# Reviewing an antibody Fv against a G39P N-terminal domain protein

The starting design was an antibody Fv modelled against a bacterial replicative helicase inhibitor G39P N-terminal domain-containing protein. Its heavy chain lay along the target's helices, while its light chain mainly faced the neighbouring loops.

Target: MTEDQADYILAQLSVAFPGKPLSVEEVRYWGEKLGPYEFDEAMAAVTLVEDNCRFWPSWAEYKEYLRACRKRPYYELPKGTAMPLSPEEVAKYIQEAREQLRKKAGCGG

Starting design: VH: EVQLQESGPSLVKPSQTLSLTCSVTGDYASLFAVSWIRKFPGNKLEYMGYIKIDDITHYHPSLKSRISITRDTSKNQHYLQLSSVTTEDTATYYCANLNGSYWGEGTLVTVSA VL: DIVLTQSPATLSVTPGDSVSLSCRASQSVSVYLHWYQQKSHESPRLLIKYASTLLSGIPSRFSGSGSGTDFTLSINSVETEDFGMYFCQQGYNETFTFGGGTKLEIK

Folding the sequences together gives this model.
Amino acid sequence: MTEDQADYILAQLSVAFPGKPLSVEEVRYWGEKLGPYEFDEAMAAVTLVEDNCRFWPSWAEYKEYLRACRKRPYYELPKGTAMPLSPEEVAKYIQEAREQLRKKAGCGG
Amino acid sequence: EVQLQESGPSLVKPSQTLSLTCSVTGDYASLFAVSWIRKFPGNKLEYMGYIKIDDITHYHPSLKSRISITRDTSKNQHYLQLSSVTTEDTATYYCANLNGSYWGEGTLVTVSA
Amino acid sequence: DIVLTQSPATLSVTPGDSVSLSCRASQSVSVYLHWYQQKSHESPRLLIKYASTLLSGIPSRFSGSGSGTDFTLSINSVETEDFGMYFCQQGYNETFTFGGGTKLEIK
Repeated sequence: MTEDQADYILAQLSVAFPGKPLSVEEVRYWGEKLGPYEFDEAMAAVTLVEDNCRFWPSWAEYKEYLRACRKRPYYELPKGTAMPLSPEEVAKYIQEAREQLRKKAGCGG
Repeated sequence: EVQLQESGPSLVKPSQTLSLTCSVTGDYASLFAVSWIRKFPGNKLEYMGYIKIDDITHYHPSLKSRISITRDTSKNQHYLQLSSVTTEDTATYYCANLNGSYWGEGTLVTVSA
Repeated sequence: DIVLTQSPATLSVTPGDSVSLSCRASQSVSVYLHWYQQKSHESPRLLIKYASTLLSGIPSRFSGSGSGTDFTLSINSVETEDFGMYFCQQGYNETFTFGGGTKLEIK
């Protein structure tokens, strides 16, 4: 997927798990890890982790759901899933994540 | 859609082990993390514990010595075992997914001589 | 254990009234507080997750607010189907706990 698509996935996870601020290192790590995967598979995996995690999933946890979604690229909004982000919300999360990456305070970046 | 359903005995004698099954059906059922919750007489809820898809379990500390939550991925079933029950374990038992958006119908278990 | 104290224990109202239900935690739970409704002879139903995120299919008259220790569930213009029990639940640590509940009943 593209960098913008990966940022959208991160924005969706941030809405789903709002108690966790992302570090610059986490945004870079997830962006790199998401790159080889298809956007539709990653969005289906977001839906599954929302149902099955109470905290932001580790990459290992999220990857298990990604693997399951590769066999079924079908995506629906199930009962209890967070509503899709508006264009403004997506832009906000992408801007915030990119701003954090540019800051010198992010030692990994 | 995902559905959860509890099953097991409705009457258990003191000092015995309570055994319940949660059957998960629907899309991605094998990937569901399942919680067990019970409602006592008097409308009090207790979160008993849960099991994740990696089989890591978390139990309420007050139950840790007598609770076991397991699963069988080939059957999409999750199991609750609560040993050494007393009349204080009389409750309606629910299974739910971990975030609480899907619940079973619940099953009343009475612990009585 | 993190103790959640819900108040009032019972709230008697007429349909059309607006109400607020309180949940107070014994220590900070950040935004990891969730609200459930349970009507007679039904399973619990998740209304709000992470203090303020309304679940899909829940009417917009429900809203949640708060962070840390003090949380509020608000119902704007109560409808007859809203009567029942309301529980808060914290998910801040792995030992999840429920509040004692608030009964919303017809006056």

All structures and binding changes here were computed, not observed. Numbering is sequential along each chain, and antibody residues are marked heavy or light.

## Heavy Tyr28Trp and light Tyr32His

Heavy Tyr28, in CDR-H1, touched target Leu48 and hydrogen-bonded to the Arg72 backbone; light Tyr32, in CDR-L1, met target Gly19 and Phe55. The pair was predicted to be neutral, leaving the starting design as the running best. Tryptophan spread onto target Ala68, Cys69 and Tyr75 without the hydrogen bond, while histidine only grazed Pro18. Gains and losses may have cancelled.

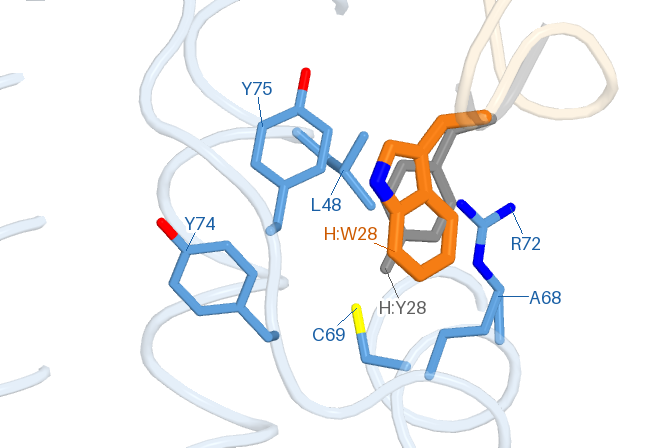
Heavy Tyr28Trp near target Leu48, Cys69 and Arg72, with the old side chain gray, the new one orange and target residues blue. Dashes in these pictures mark polar contacts in a single prediction; the discussion ignores those that don't recur across predictions.

## Heavy Ser101Gly and light Gln89Phe

Heavy Ser101, in CDR-H3, brushed target Asp51, Lys79 and Gly80; light Gln89, in CDR-L3, hydrogen-bonded to target Arg54. The modelled interaction became much weaker, with no reliable pose. Phenylalanine cannot replace that bond and glycine may loosen the loop, but neither effect was isolated.

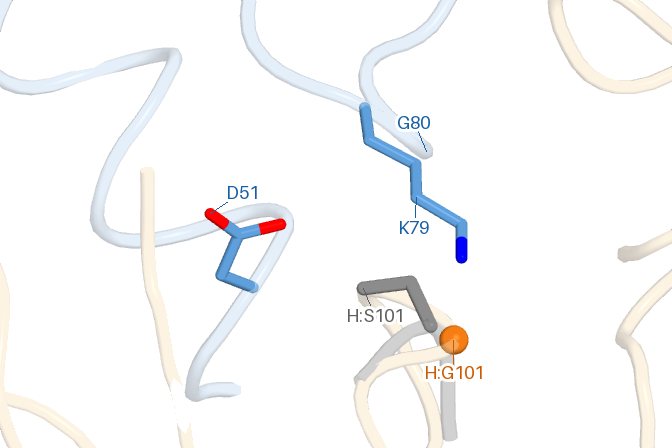
Heavy Ser101Gly, overlaid on the earlier pose, with target Asp51, Lys79 and Gly80.

## Heavy Ala33Pro

Heavy Ala33, in CDR-H1, rested on target Asn52 and bonded to it through its backbone. Proline was predicted to be strongly deleterious, and the complex could not be placed confidently. Its missing backbone NH probably cost that hydrogen bond.

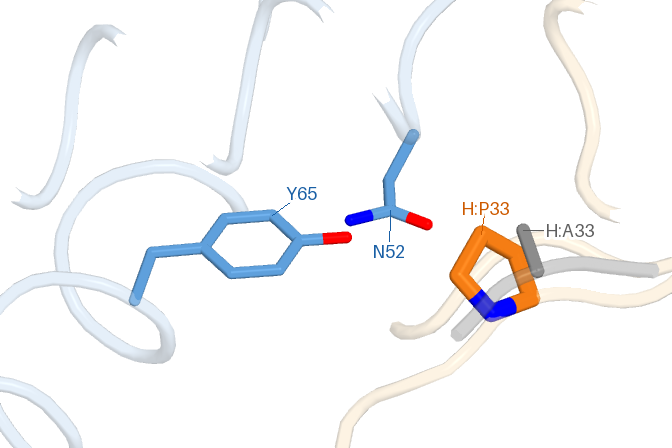
Heavy Ala33Pro beside target Asn52 and Tyr65.

## Light Asn93Thr

Light Asn93, in CDR-L3, just reached target Phe55. The replacement was predicted to be neutral and was not kept. Threonine made no consistent contact, suggesting this side chain contributed little.

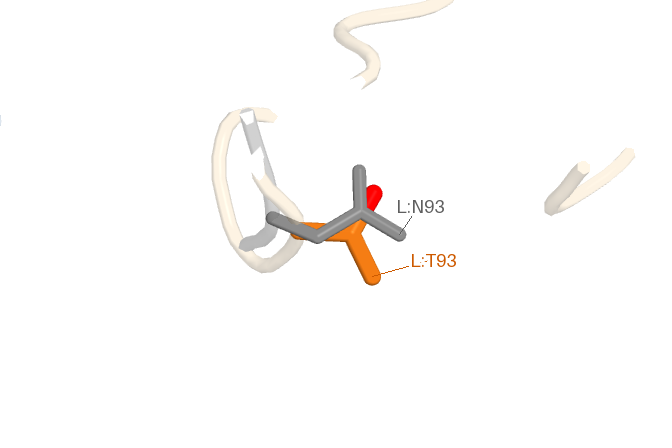
Light Asn93Thr, with no target residue close enough to draw.

## Heavy Asp27Trp

Heavy Asp27, in CDR-H1, formed a salt bridge with target Arg72. The modelled interaction stayed about level. Tryptophan lay against target Arg72 and Pro78, perhaps offsetting the loss of the bridge and of hydrogen bonds to the Arg72, Lys79 and Gly80 backbones.

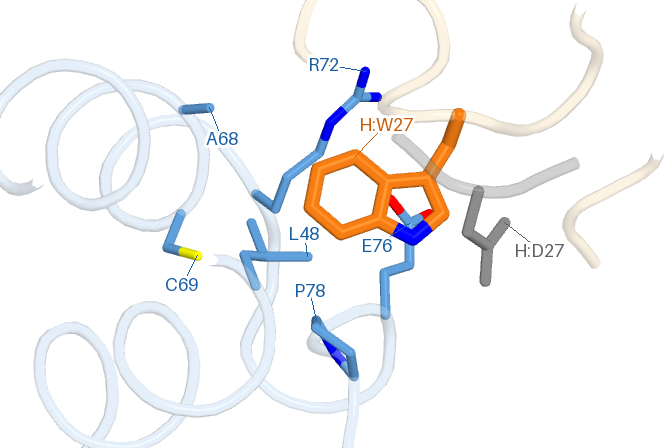
Heavy Asp27Trp near target Arg72, Glu76 and Pro78.

## Light Tyr32Val

Light Tyr32 covered target Gly19 and Phe55. Valine was predicted to be deleterious, and its pose was uncertain. A short, branched side chain may suit this site less than a ring, although the earlier histidine was tolerated only alongside another replacement.

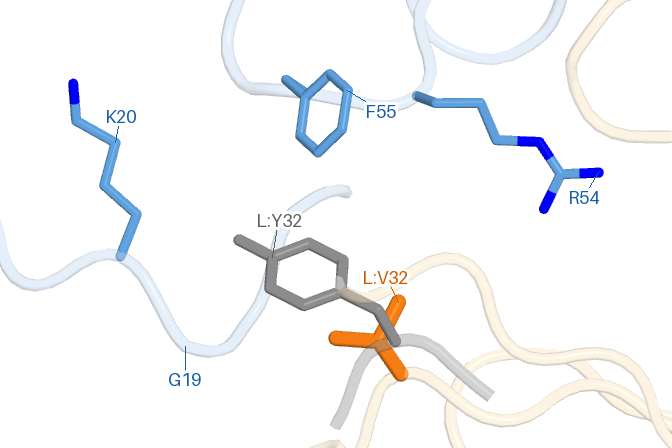
Light Tyr32Val near target Gly19, Arg54 and Phe55.

## Heavy Asp27Glu and heavy Tyr102Arg

Heavy Asp27 paired with target Arg72, and heavy Tyr102, in CDR-H3, lay against target Lys79 and bonded to its backbone. Together the replacements were predicted to be neutral. Glutamate preserved the bridge and arginine formed another with target Asp51, but lost bonds to the Arg72, Lys79 and Gly80 backbones may have cancelled any benefit.

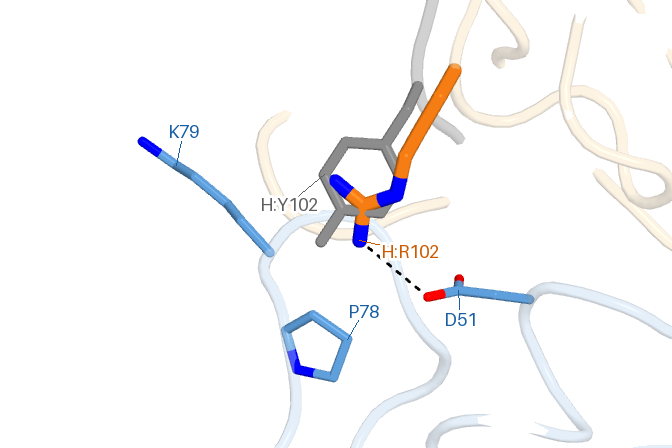
Heavy Tyr102Arg with target Asp51, Pro78 and Lys79.

## Heavy Gly100Asp

Heavy Gly100, in CDR-H3, lightly touched target Arg54. Aspartate made the modelled interaction far weaker and left no dependable pose. It may have crowded the loop or been repelled by target Glu50 and Asp51.

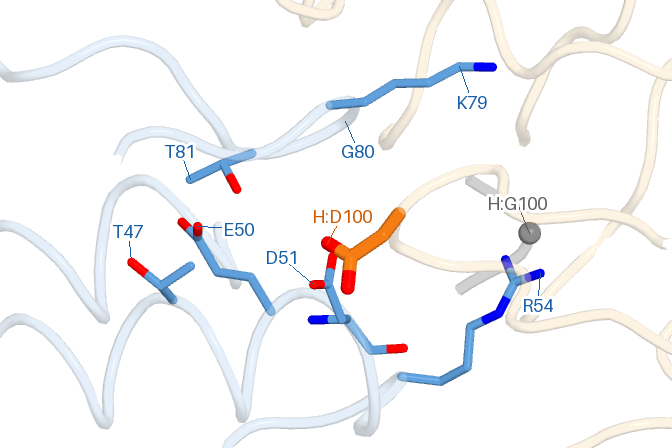
Heavy Gly100Asp, overlaid on the earlier pose, near target Glu50, Asp51 and Arg54.

## Heavy Ser101Tyr and light Tyr50Leu

Heavy Ser101 skimmed target Asp51, Lys79 and Gly80; light Tyr50, in CDR-L2, pressed on target Pro18 and hydrogen-bonded to the Arg54 backbone. This variant was predicted to be strongly deleterious, without a trustworthy pose. Added bulk in CDR-H3, the missing light-chain hydroxyl, or both could have been responsible.

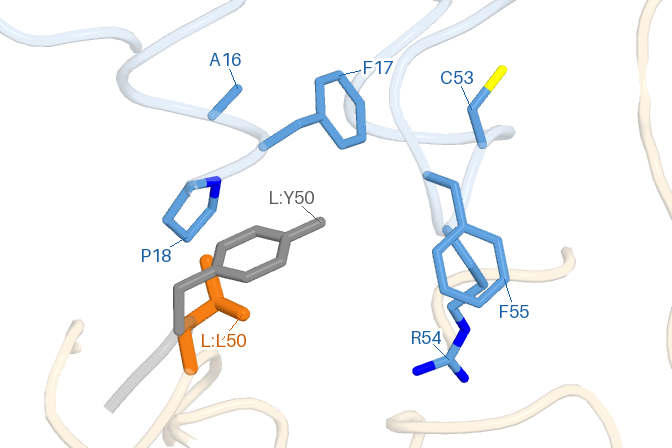
Light Tyr50Leu near target Pro18, Arg54 and Phe55.

## Heavy Leu31Gly and heavy Asn99Met

Heavy Leu31, in CDR-H1, contacted target Tyr65 and Ala68, with a backbone bond to Tyr65. Heavy Asn99, in CDR-H3, touched target Glu50 and Asp51 and bonded to both backbones. The modelled interaction got stronger, and this variant became the running best.

Methionine kept the backbone bond to target Asp51 and extended onto Arg54. Glycine made only faint contact, but heavy Tyr28 gained target Ala44 and Cys69, and heavy Phe32 reached Leu48, while the polar links to Arg72 disappeared. Closer nonpolar packing may explain the gain, which cannot be assigned to either replacement alone.

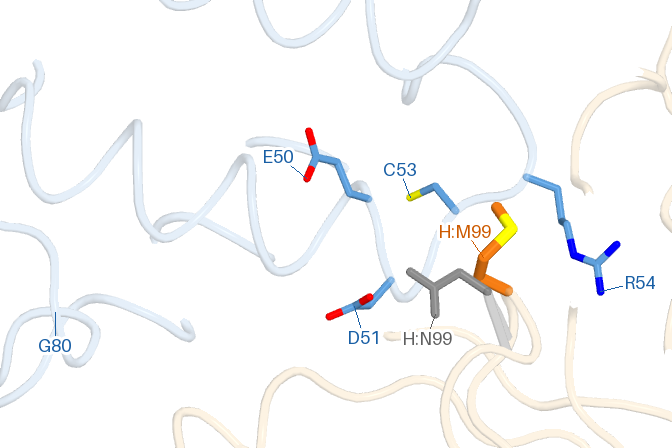
Heavy Asn99Met with target Glu50, Asp51, Cys53 and Arg54.

## Heavy Gly31Tyr and heavy Asn97Arg

Heavy Gly31 grazed target Leu48, Asn52, Tyr65 and Ala68; heavy Asn97, in CDR-H3, bonded to the target's Asp51 backbone. The pair was predicted to be deleterious. Tyrosine restored contact with target Tyr65 and Ala68, and arginine bridged to Asp51, but heavy Tyr28 and Phe32 lost their recently gained contacts. The extra bulk may have displaced CDR-H1.

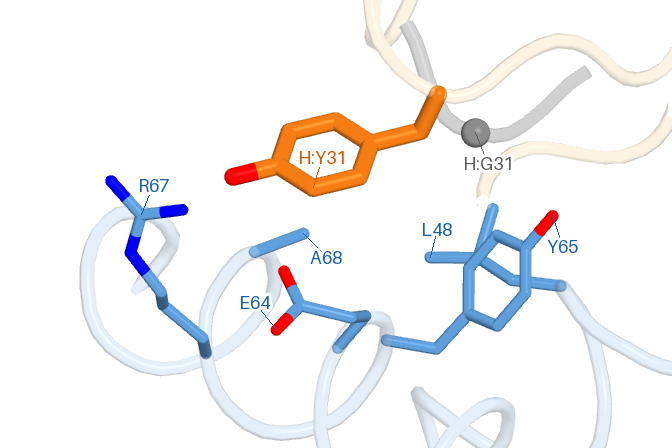
Heavy Gly31Tyr near target Leu48, Tyr65 and Ala68.

## Heavy Ala33Pro on the running best

Heavy Ala33 still made its backbone bond to target Asn52. With proline, the modelled interaction weakened. Proline touched Asn52 without the bond, and heavy Phe32 lost its contact there, supporting a need for the backbone NH.

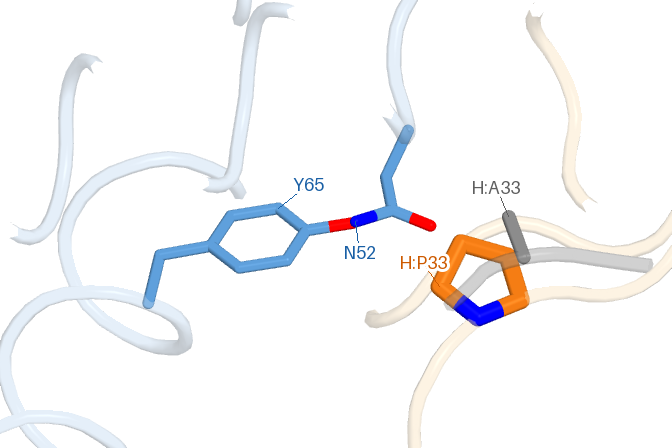
Heavy Ala33Pro with target Asn52 and Tyr65.

## Heavy Gly31Asn and heavy Met99Tyr

Heavy Gly31 sat lightly against the target's helices, while heavy Met99 lay on target Asp51 and Arg54. The prediction was strongly deleterious, with no reliable placement. A rigid ring may fit worse than flexible methionine, or asparagine may disturb CDR-H1; the two were not separated.

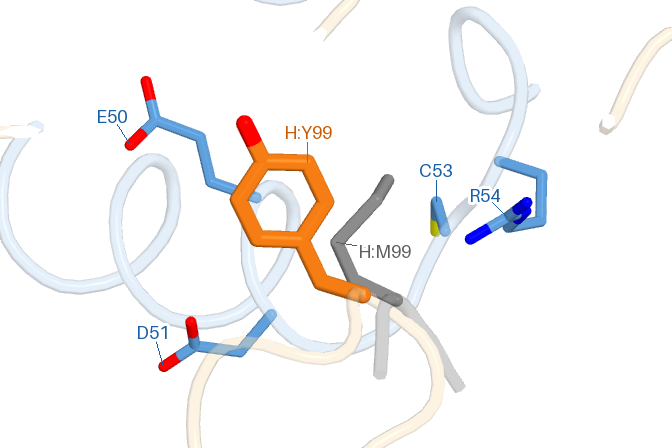
Heavy Met99Tyr near target Asp51, Cys53 and Arg54.

## Light Gly91Trp

Light Gly91, in CDR-L3, brushed target Arg54 and Phe55. The modelled interaction weakened sharply and the pose became unreliable. Tryptophan probably took up room needed by Arg54.

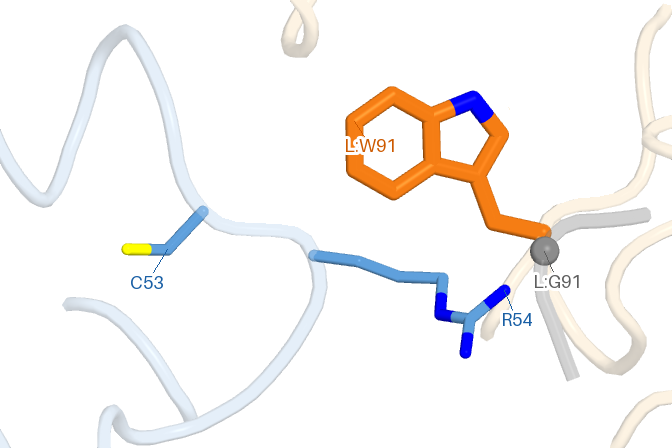
Light Gly91Trp beside target Cys53 and Arg54.

## Light Tyr50Leu

Light Tyr50 touched target Pro18 and bonded to the Arg54 backbone. On its own, leucine was predicted to be deleterious. It kept the Pro18 contact but lost the bond, suggesting that the tyrosine hydroxyl mattered.

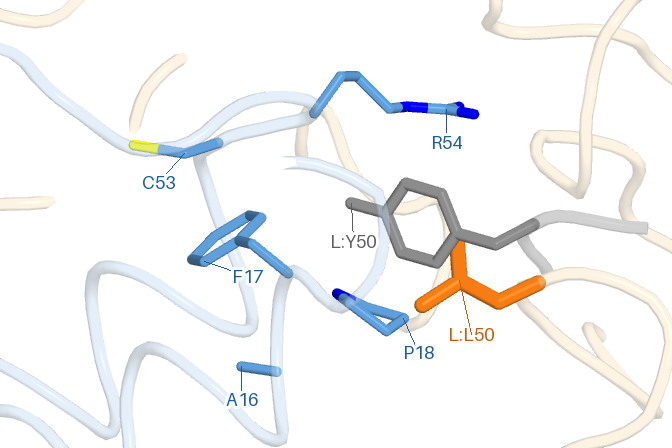
Light Tyr50Leu with target Phe17, Pro18 and Arg54.

## Light Val31Ile

In the running best, light Val31, in CDR-L1, only skimmed target Gly19. Isoleucine was predicted to be beneficial and was carried forward. It settled against target Pro18 and Gly19, its extra carbon probably closing a small gap.

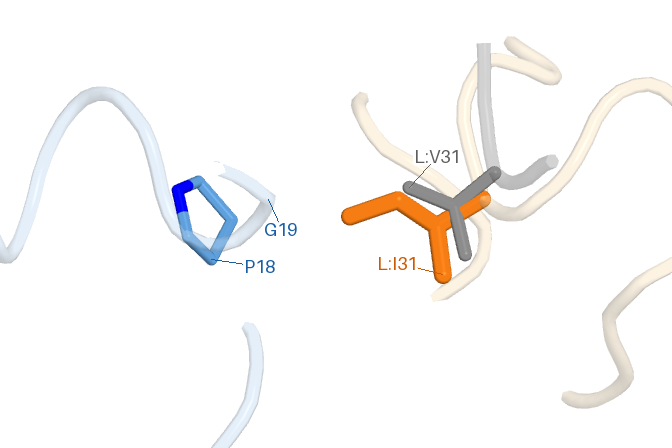
Light Val31Ile beside target Pro18 and Gly19.

## Light Phe96Leu

Light Phe96, in CDR-L3, lay against target Arg54. Leucine strengthened the modelled interaction, giving a new running best. It kept that contact, while Arg54 exchanged hydrogen bonds with light His34 and the heavy Leu98 backbone for bonds with heavy Tyr50 and the light Gly91 backbone. Heavy Met99 reached target Cys53, and heavy Asp54 no longer sat close to the like-charged target Glu61. The smaller side chain may have let the arginine settle more favorably.

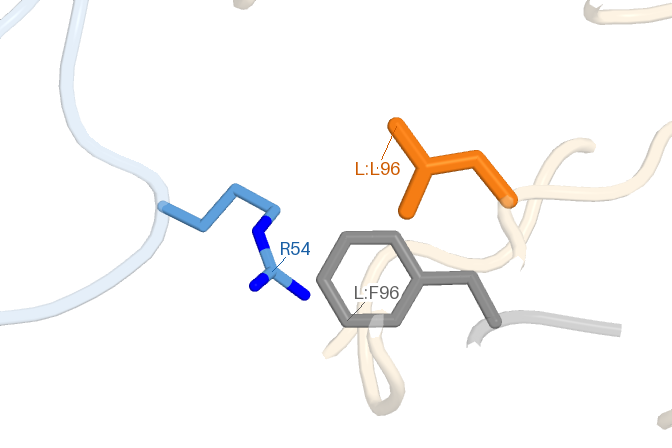
Light Phe96Leu beside target Arg54.

## The final design and what the target favors

The best design carried heavy Leu31Gly and Asn99Met with light Val31Ile and Phe96Leu. Its predicted binding was far stronger than the start's, and its modelled interface was confident.

Final design: VH: EVQLQESGPSLVKPSQTLSLTCSVTGDYASGFAVSWIRKFPGNKLEYMGYIKIDDITHYHPSLKSRISITRDTSKNQHYLQLSSVTTEDTATYYCANLMGSYWGEGTLVTVSA VL: DIVLTQSPATLSVTPGDSVSLSCRASQSVSIYLHWYQQKSHESPRLLIKYASTLLSGIPSRFSGSGSGTDFTLSINSVETEDFGMYFCQQGYNETLTFGGGTKLEIK

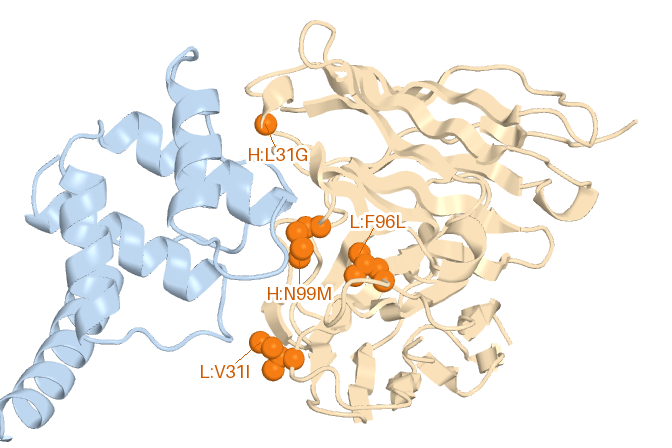
The final complex, with the target pale blue, the binder pale orange and side chains differing from the start as orange spheres.

The predictions favor giving target Arg54 both room and hydrogen-bond partners: glycine at light 91, leucine over phenylalanine at light 96, and tyrosine at position 50 of both chains. Target Asp51 and Asn52 were held by heavy Asn97, the heavy 99 backbone and the heavy Ala33 backbone. Glycine at heavy 31 and methionine at heavy 99 were favored as a pair.

Around that centre, the models favor nonpolar cover: heavy Tyr28 and Phe32 over target Leu48 and its neighbours, heavy Ile53 on Tyr65, light Ile31 on Pro18, and a light 32 ring near Phe55. Heavy Lys52 retained its salt bridge to target Glu61, whereas the bridge to Arg72 appeared dispensable, and variants adding one to Asp51 brought no gain.

The predictions argue against proline at heavy 33, aspartate at heavy 100, tryptophan at light 91, valine at light 32 and leucine at light 50. Replacements at heavy 101 and light 89 fared poorly only in pairs, so their individual costs remain uncertain.